The binder covers a surface made of a helical stretch of the target, an adjoining loop and the edge of a strand, where aromatic and aliphatic side chains lie among polar and positively charged ones. The target is a RelE/StbE family mRNA interferase toxin from a type II toxin-antitoxin system of Candidatus Shapirobacteria, and the sequence shown may be just one domain of it.

Target sequence: MKVIFDTKFRKIIKKRFPKSSMVRYQFTNRLKMFIDDPKNDVLKCHKLTGKMAGLNAMSVNGDVRAIYYMKCEDVACFIDIGTHNQVYGK

The binder is a nanobody of 121 residues, numbered sequentially along the chain rather than by an antibody scheme.

Starting design: QVQLQESGGGLVQAGGSLRLSCAASGRLSSNTVTGWFRQAPGKEREFVAAIDWSGSDINYADSVKGRFTISRDNAKNTVYLQMNSLKPEDTAVYYCAALEIRGVLIVEEYWGQGTQVTVSS

The two are predicted to dock like this:
Amino acid sequence: MKVIFDTKFRKIIKKRFPKSSMVRYQFTNRLKMFIDDPKNDVLKCHKLTGKMAGLNAMSVNGDVRAIYYMKCEDVACFIDIGTHNQVYGK
Amino acid sequence: QVQLQESGGGLVQAGGSLRLSCAASGRLSSNTVTGWFRQAPGKEREFVAAIDWSGSDINYADSVKGRFTISRDNAKNTVYLQMNSLKPEDTAVYYCAALEIRGVLIVEEYWGQGTQVTVSS
Repeated sequence: MKVIFDTKFRKIIKKRFPKSSMVRYQFTNRLKMFIDDPKNDVLKCHKLTGKMAGLNAMSVNGDVRAIYYMKCEDVACFIDIGTHNQVYGK
Repeated sequence: QVQLQESGGGLVQAGGSLRLSCAASGRLSSNTVTGWFRQAPGKEREFVAAIDWSGSDINYADSVKGRFTISRDNAKNTVYLQMNSLKPEDTAVYYCAALEIRGVLIVEEYWGQGTQVTVSS
């Protein structure tokens, strides 16, 4: 699996989770697992529905989710990251 | 290559204090975050605290907030963890880590060998 980051994602992660944040470390580790096998049970990757149809969620920790879409079969584009309220409450 | 050496661990009574040091040999870039992780017997390694190269970006685990303080001395290439009001549940091997960040991701990890902290009641 190949991964790219949307410009919005790069801004959001820096604002919500500064360099020293545990979420930066957790995201890096989960992304390595995603690149190796997006079906890894720890990631809990799933398609979203409703107004978020066409997007997917990856678990970063108990509360934090990263949101992506499949640009093509082997390329995922990450667009958002945040707590449950931050990513789903919009 | 960067090598990290921890010091300052030991045995202390509950309520006491210890100061851990992490001295880096070699050059750390300004994109590096240095911090502490700990691992108690039978548990997974957990985050404790981290500080960026500038000293302005600091984060703590909820379990240590208000008791532990991370700081750095750039002249000595050293990061410190001041641990106050120690509890038996703080007993663990404490590891220093230097994490190089490139954009969104951590691209290099350097780990120390660990120093034992034991807090007796």

All structures and binding effects described here are computed predictions, not measurements. Each mutant is compared with the parent sequence, meaning the best design up to that point.

## Position 31 in CDR1

Problem: Binder N31 only grazes target K19. What does N31D do, placing a negative charge near that lysine?

Solution: Predicted binding is essentially unchanged, and the parent sequence stays. The aspartate makes the same glancing contact, probably too marginal for the opposite charges to matter.

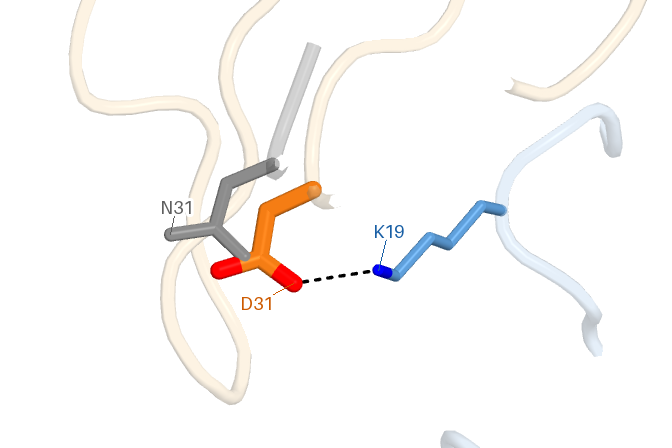
N31D is shown with target K19; in all close-ups the old side chain is gray, the new one orange and the target's residues blue. The close-ups each come from a single predicted structure, whose polar contacts are dashed; the text counts only contacts that most of the models share.

## Position 104 in CDR3

Problem: Binder V104 rests against target F5, F9, I13 and F27. How does the longer, polar side chain of V104Q fare there?

Solution: Computed binding goes down sharply, and the edit is dropped. The mutant cannot be placed reliably on the target, so its contacts are unknown. A likely reason is that an amide gives up its bonds to water on entering this hydrophobic patch and finds little to replace them.

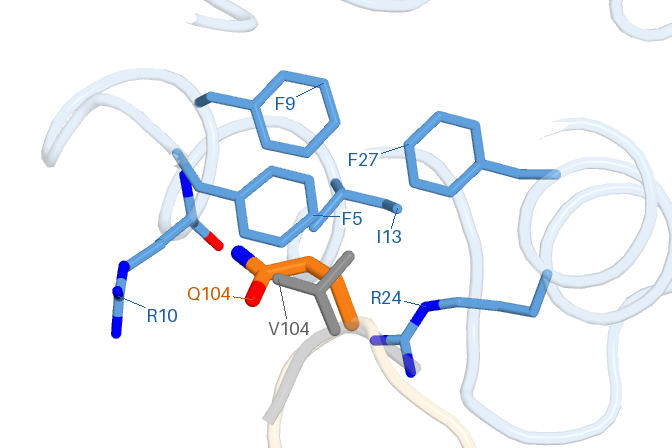
V104Q is shown with target F5, F9, R10, I13, R24 and F27.

## Position 101 in CDR3

Problem: Binder I101 lies against target K19. What follows when I101F puts an aromatic ring in its place?

Solution: Predicted binding is improved, and I101F enters the parent sequence. The ring keeps K19 and also reaches target R24. Elsewhere, binder L99 meets target Y25, and binder V104 gains a backbone hydrogen bond to R24 while losing target F9. Lysine and arginine offer long carbon chains and positive ends, both of which suit an aromatic face and may explain the gain.

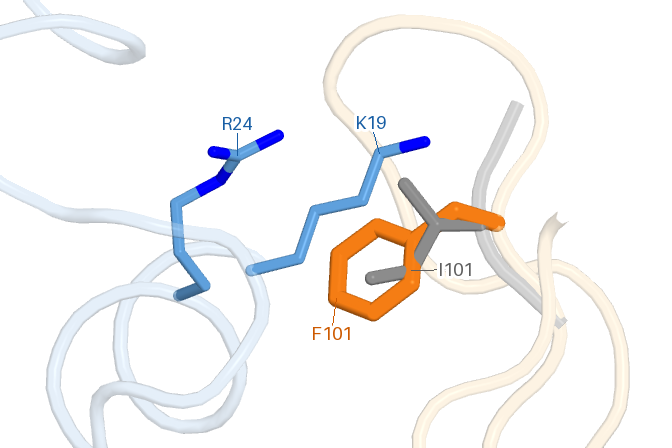
I101F is shown with target K19 and R24.

## Position 106 in CDR3

Problem: Binder I106 sits against target Y25 and T28, with a backbone hydrogen bond to T28. How does I106F compare?

Solution: The mutant is a better predicted binder, so I106F joins I101F in the parent sequence. Phenylalanine keeps the same partners and the hydrogen bond, while binder G103 gains a backbone hydrogen bond to target R24. A broad, flat ring plausibly fits against the tyrosine more closely than a branched chain does.

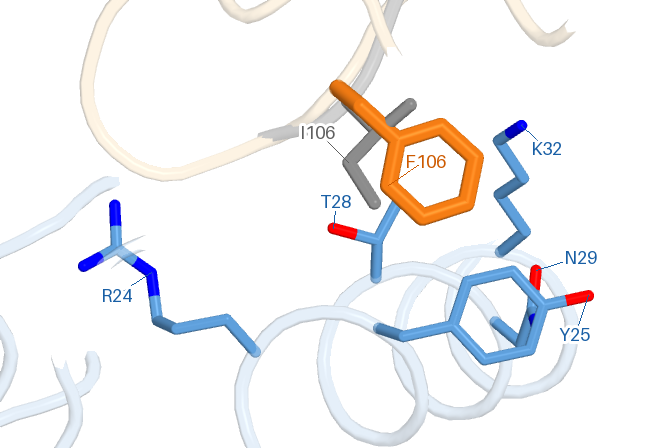
I106F is shown with target R24, Y25, T28, N29 and K32.

## Position 57 in CDR2

Problem: Binder D57 hydrogen bonds to the backbone of target K19 and to target S20. D57N keeps the shape and removes the charge. What is the effect?

Solution: Predicted binding is reduced, and aspartate stays. The asparagine loses those bonds and only brushes target P18 and S20. A carboxylate accepts hydrogen bonds through both oxygens, so replacing one with a donor probably spoils the match to this loop.

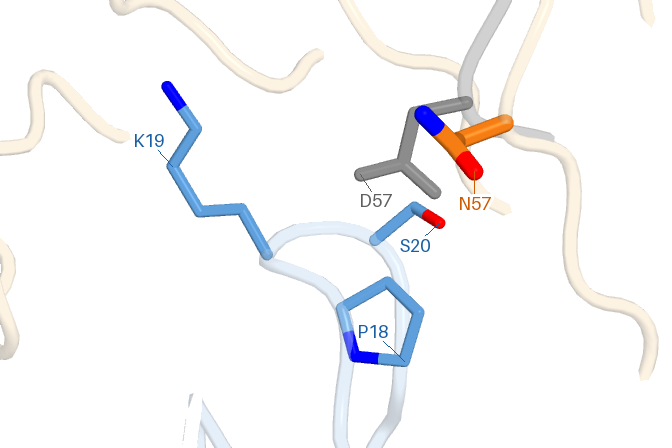
D57N is shown with target P18, K19 and S20.

## Methionine at 106

Problem: Binder F106 contacts target Y25 and T28 and bonds to T28 through its backbone. What happens with F106M, which is hydrophobic but flexible?

Solution: Computed binding falls a long way, and the parent sequence stands. Methionine touches both residues but lacks the hydrogen bond. Binder L105 loses target F27 and T28, and binder F37 loses target M22, although binder E109 gains a salt bridge with target K32. The rigid ring may help to seat its neighbours as well as itself.

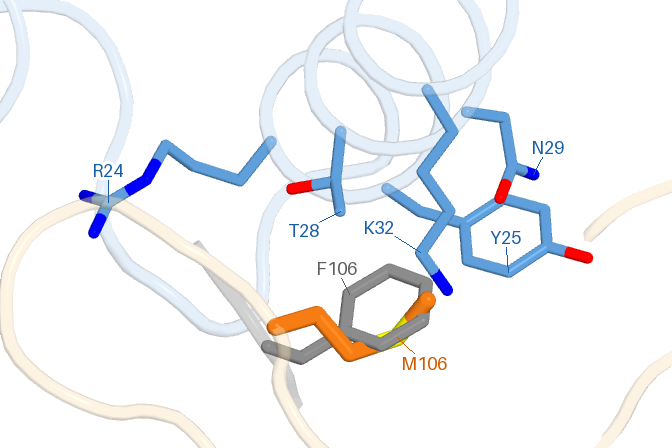
F106M is shown with target R24, Y25, T28, N29 and K32.

## Position 105 in CDR3

Problem: Binder L105 touches target F5, F27, T28 and L31. L105I moves the side chain's branch closer to the backbone. Does that matter?

Solution: Computed binding goes up, and L105I is carried forward with I101F and I106F. Isoleucine touches only F27 and T28, and binder G103 loses its backbone bond to target R24. The contacts do not explain the gain, though the earlier branch might steady the shape of the binder's loop.

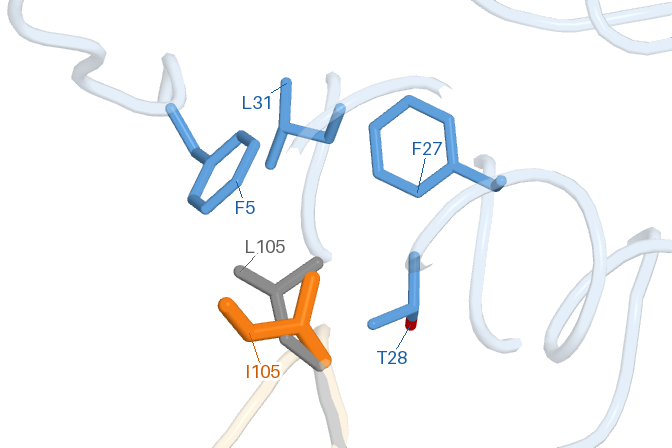
L105I is shown with target F5, F27, T28 and L31.

## Phenylalanine at 105

Problem: Binder I105 now rests on target F27 and T28. What does the larger ring of I105F bring?

Solution: This mutant is a much poorer predicted binder and is set aside. The ring touches target F5, T28 and L31, but both it and binder V104 lose F27. Its bulk probably pushes this part of CDR3 out of position, so hydrophobic character alone seems insufficient here.

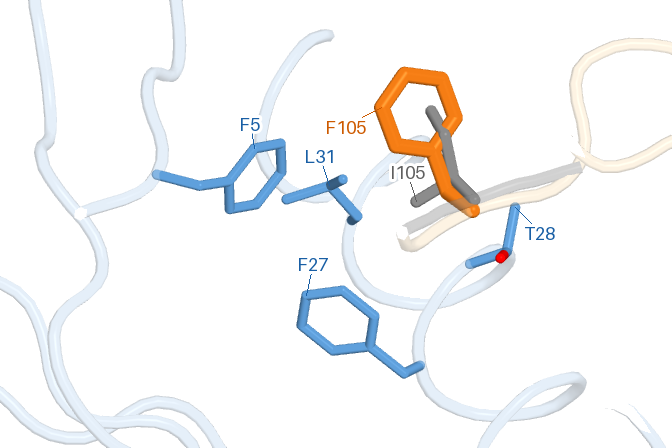
I105F is shown with target F5, F27, T28 and L31.

## Isoleucine at 106

Problem: Binder F106 lies on target Y25 and T28, with its backbone bond to T28. F106I restores the starting residue, now beside binder I105. How does this pairing do?

Solution: Predicted binding is greatly reduced, so phenylalanine remains. Isoleucine keeps the same partners and the bond. However, binder V104 loses target F27, binder I105 trades target T28 for F5, and the bonding of binder D57 to target S20 rearranges. The ring again appears to support the packing of the residues next to it.

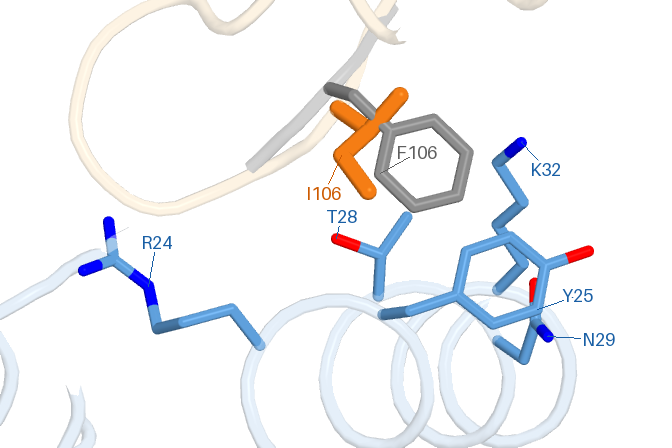
F106I is shown with target R24, Y25, T28, N29 and K32.

## Glutamate at 106

Problem: The target carries several positive charges around this site. What does F106E do to a binder position that contacts target Y25 and T28?

Solution: Computed binding drops steeply, and the edit is not kept. Glutamate leaves both residues and forms a salt bridge with target R10. Binder F37 also loses Y25, while binder L99 picks up target M22 and binder V104 reaches target K14 and R24. The binder seems to shift, with the salt bridge failing to repay the lost packing.

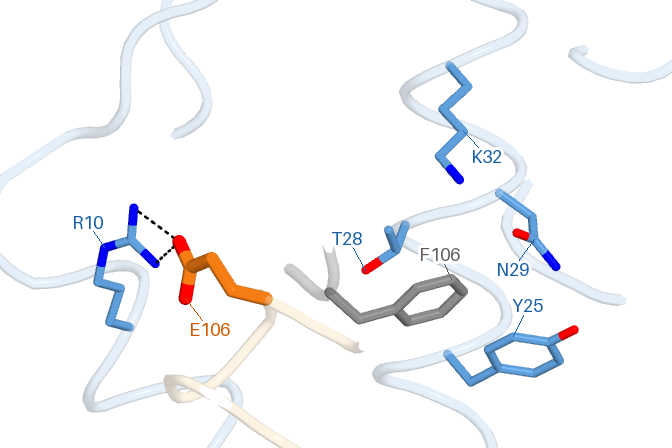
F106E is shown with target R10, Y25, T28, N29 and K32.

## Position 99 in CDR3

Problem: Binder L99 leans on target Y25. How does L99K behave, with its carbon chain ending in a positive charge?

Solution: The result is a far poorer predicted binder, and leucine stays. Lysine still touches Y25, but binder F37 loses target M22 and binder F106 loses its backbone bond to target T28. A partly buried charge facing an already positive surface probably unsettles the interface.

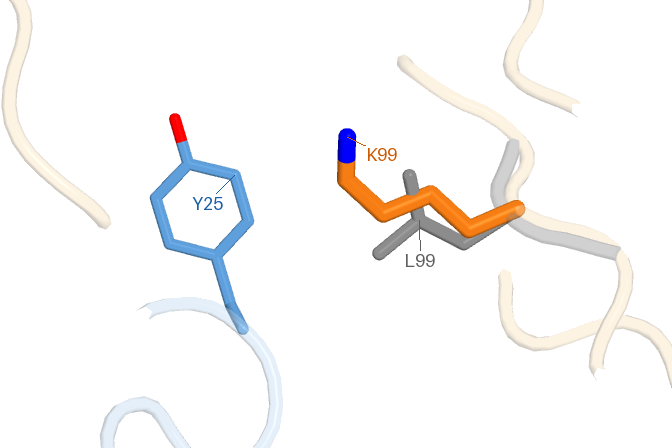
L99K is shown with target Y25.

## Position 59 in CDR2

Problem: Binder N59 hydrogen bonds to target S20 and touches both S20 and S21. What comes of lengthening it by one carbon in N59Q?

Solution: Predicted binding is about the same, and the parent sequence is retained. Glutamine touches both serines without the hydrogen bond, while binder D52 and D57 make new bonds to S20. These neighbours may make up for the loss.

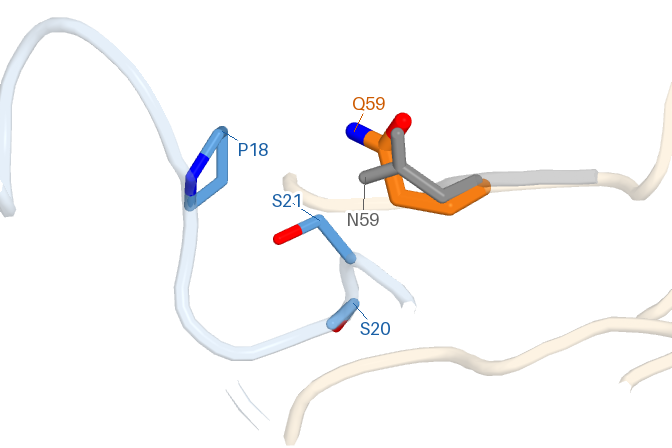
N59Q is shown with target P18, S20 and S21.

## Asparagine at 105

Problem: Binder I105 contacts target F27 and T28, and the threonine has a hydroxyl group. What does the polar edit I105N do?

Solution: Computed binding goes down by a wide margin, so isoleucine stays. Asparagine touches T28 and hydrogen bonds to it, but loses F27, and binder F106 loses its own backbone bond to T28. The mutant apparently swaps one hydrogen bond for another while giving up hydrophobic packing.

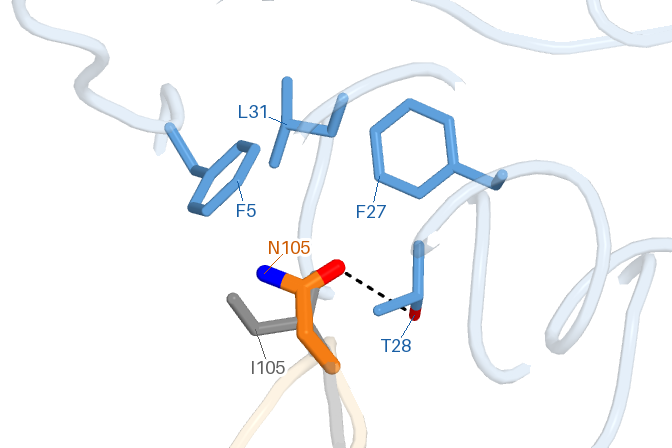
I105N is shown with target F5, F27, T28 and L31.

## Valine at 106

Problem: Binder F106 covers target Y25 and T28 and makes a backbone bond to T28. How does the small, branched side chain of F106V compare?

Solution: Predicted binding is reduced, and the ring is kept. Valine preserves those contacts, and binder G103 regains its bond to target R24. Around target S20, binder V33 loses contact, binder N59 loses its hydrogen bond and binder D57 rearranges. Valine probably covers less of Y25, but the contacts do not explain why it costs less than isoleucine.

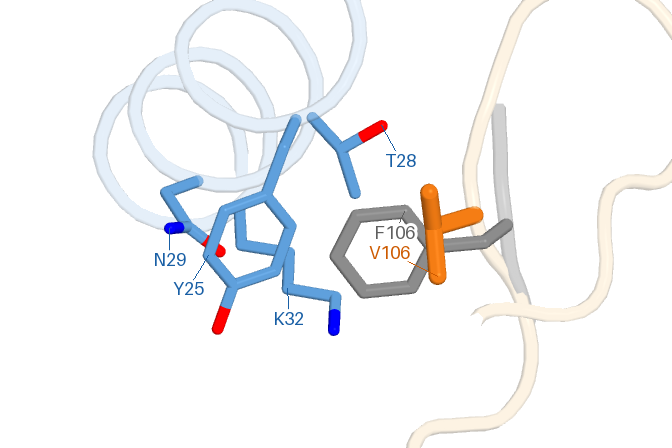
F106V is shown with target Y25, T28, N29 and K32.

## Lysine at 105

Problem: I105K puts a long, charged side chain where the binder's isoleucine meets target F27 and T28. What happens?

Solution: The mutant is a much poorer predicted binder and is discarded. Lysine keeps only T28, and binder V104 also loses F27. As with phenylalanine and asparagine at this position, the loss coincides with leaving F27, which suggests that a compact nonpolar side chain suits it best.

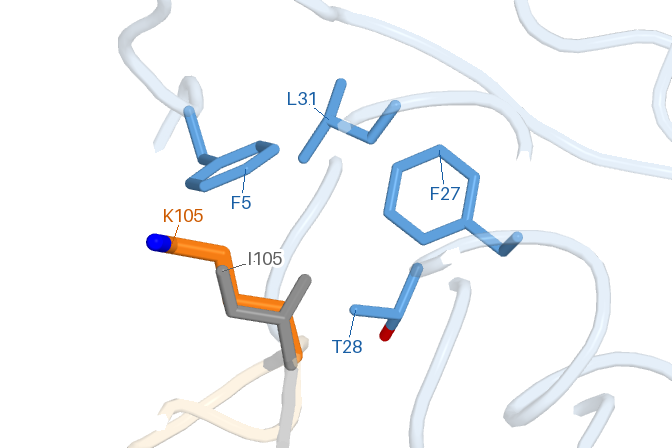
I105K is shown with target F5, F27, T28 and L31.

## Position 33 in CDR1

Problem: Binder V33 nestles against target K19 and S20. V33T exchanges a methyl group for a hydroxyl of similar size. What is the result?

Solution: Computed binding goes down, and valine remains. Threonine keeps S20 but loses K19 and gains no hydrogen bond to the target. The methyl group probably serves better against the lysine's carbon chain.

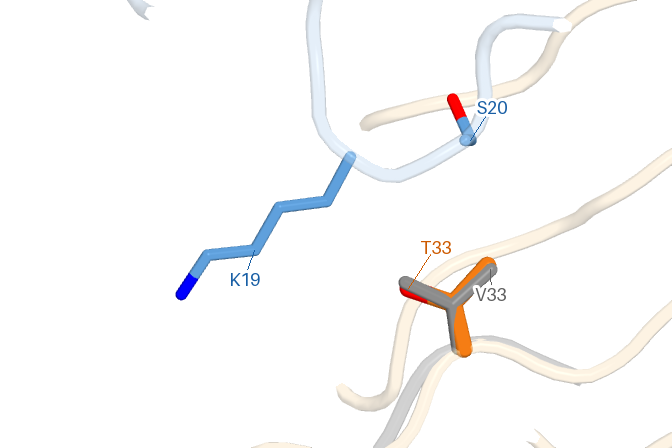
V33T is shown with target K19 and S20.

## What this target wants

The best design overall carries I101F, L105I and I106F, and it is a far better predicted binder than the start, with a confidently modelled interface.

Final design: QVQLQESGGGLVQAGGSLRLSCAASGRLSSNTVTGWFRQAPGKEREFVAAIDWSGSDINYADSVKGRFTISRDNAKNTVYLQMNSLKPEDTAVYYCAALEFRGVIFVEEYWGQGTQVTVSS

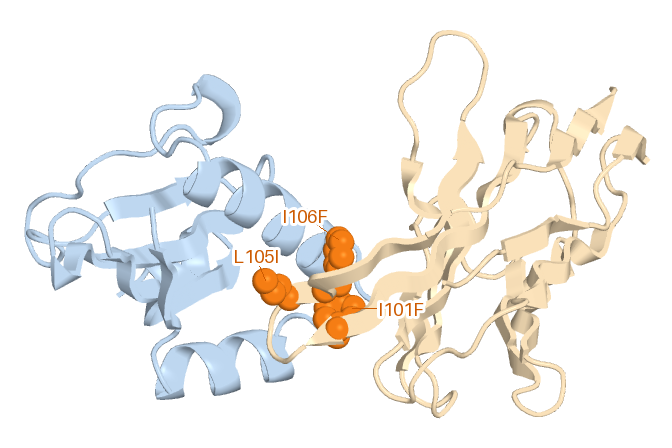
The whole final complex is shown with the target in pale blue, the binder in pale orange and the side chains that differ from the start as orange spheres.

The predictions favor a hydrophobic CDR3 with a particular shape at each position. Binder 104 and 105 do best with compact, branched side chains: valine in the patch around target F5, I13 and F27, and isoleucine against target F27 and T28. Aromatic rings are favored at binder 101, against target K19 and R24, and at binder 106, against target Y25 and T28. Binder L99 adds nonpolar contact with Y25.

At the target's loop, the predictions favor aspartate at binder 57 for hydrogen bonds to K19 and S20, and valine at binder 33 for packing. Binder 31 and 59 tolerate the conservative edits tried. Binder F37 and F47 against target M22, and the salt bridge from binder E109 to target K32, also belong to the modelled interface but are untested by edits.

The predictions argue against polar or charged side chains at binder 99 and 104 to 106, even when they offer a new hydrogen bond or salt bridge. They also argue against a bulky ring at 105 and against giving up the ring at 106.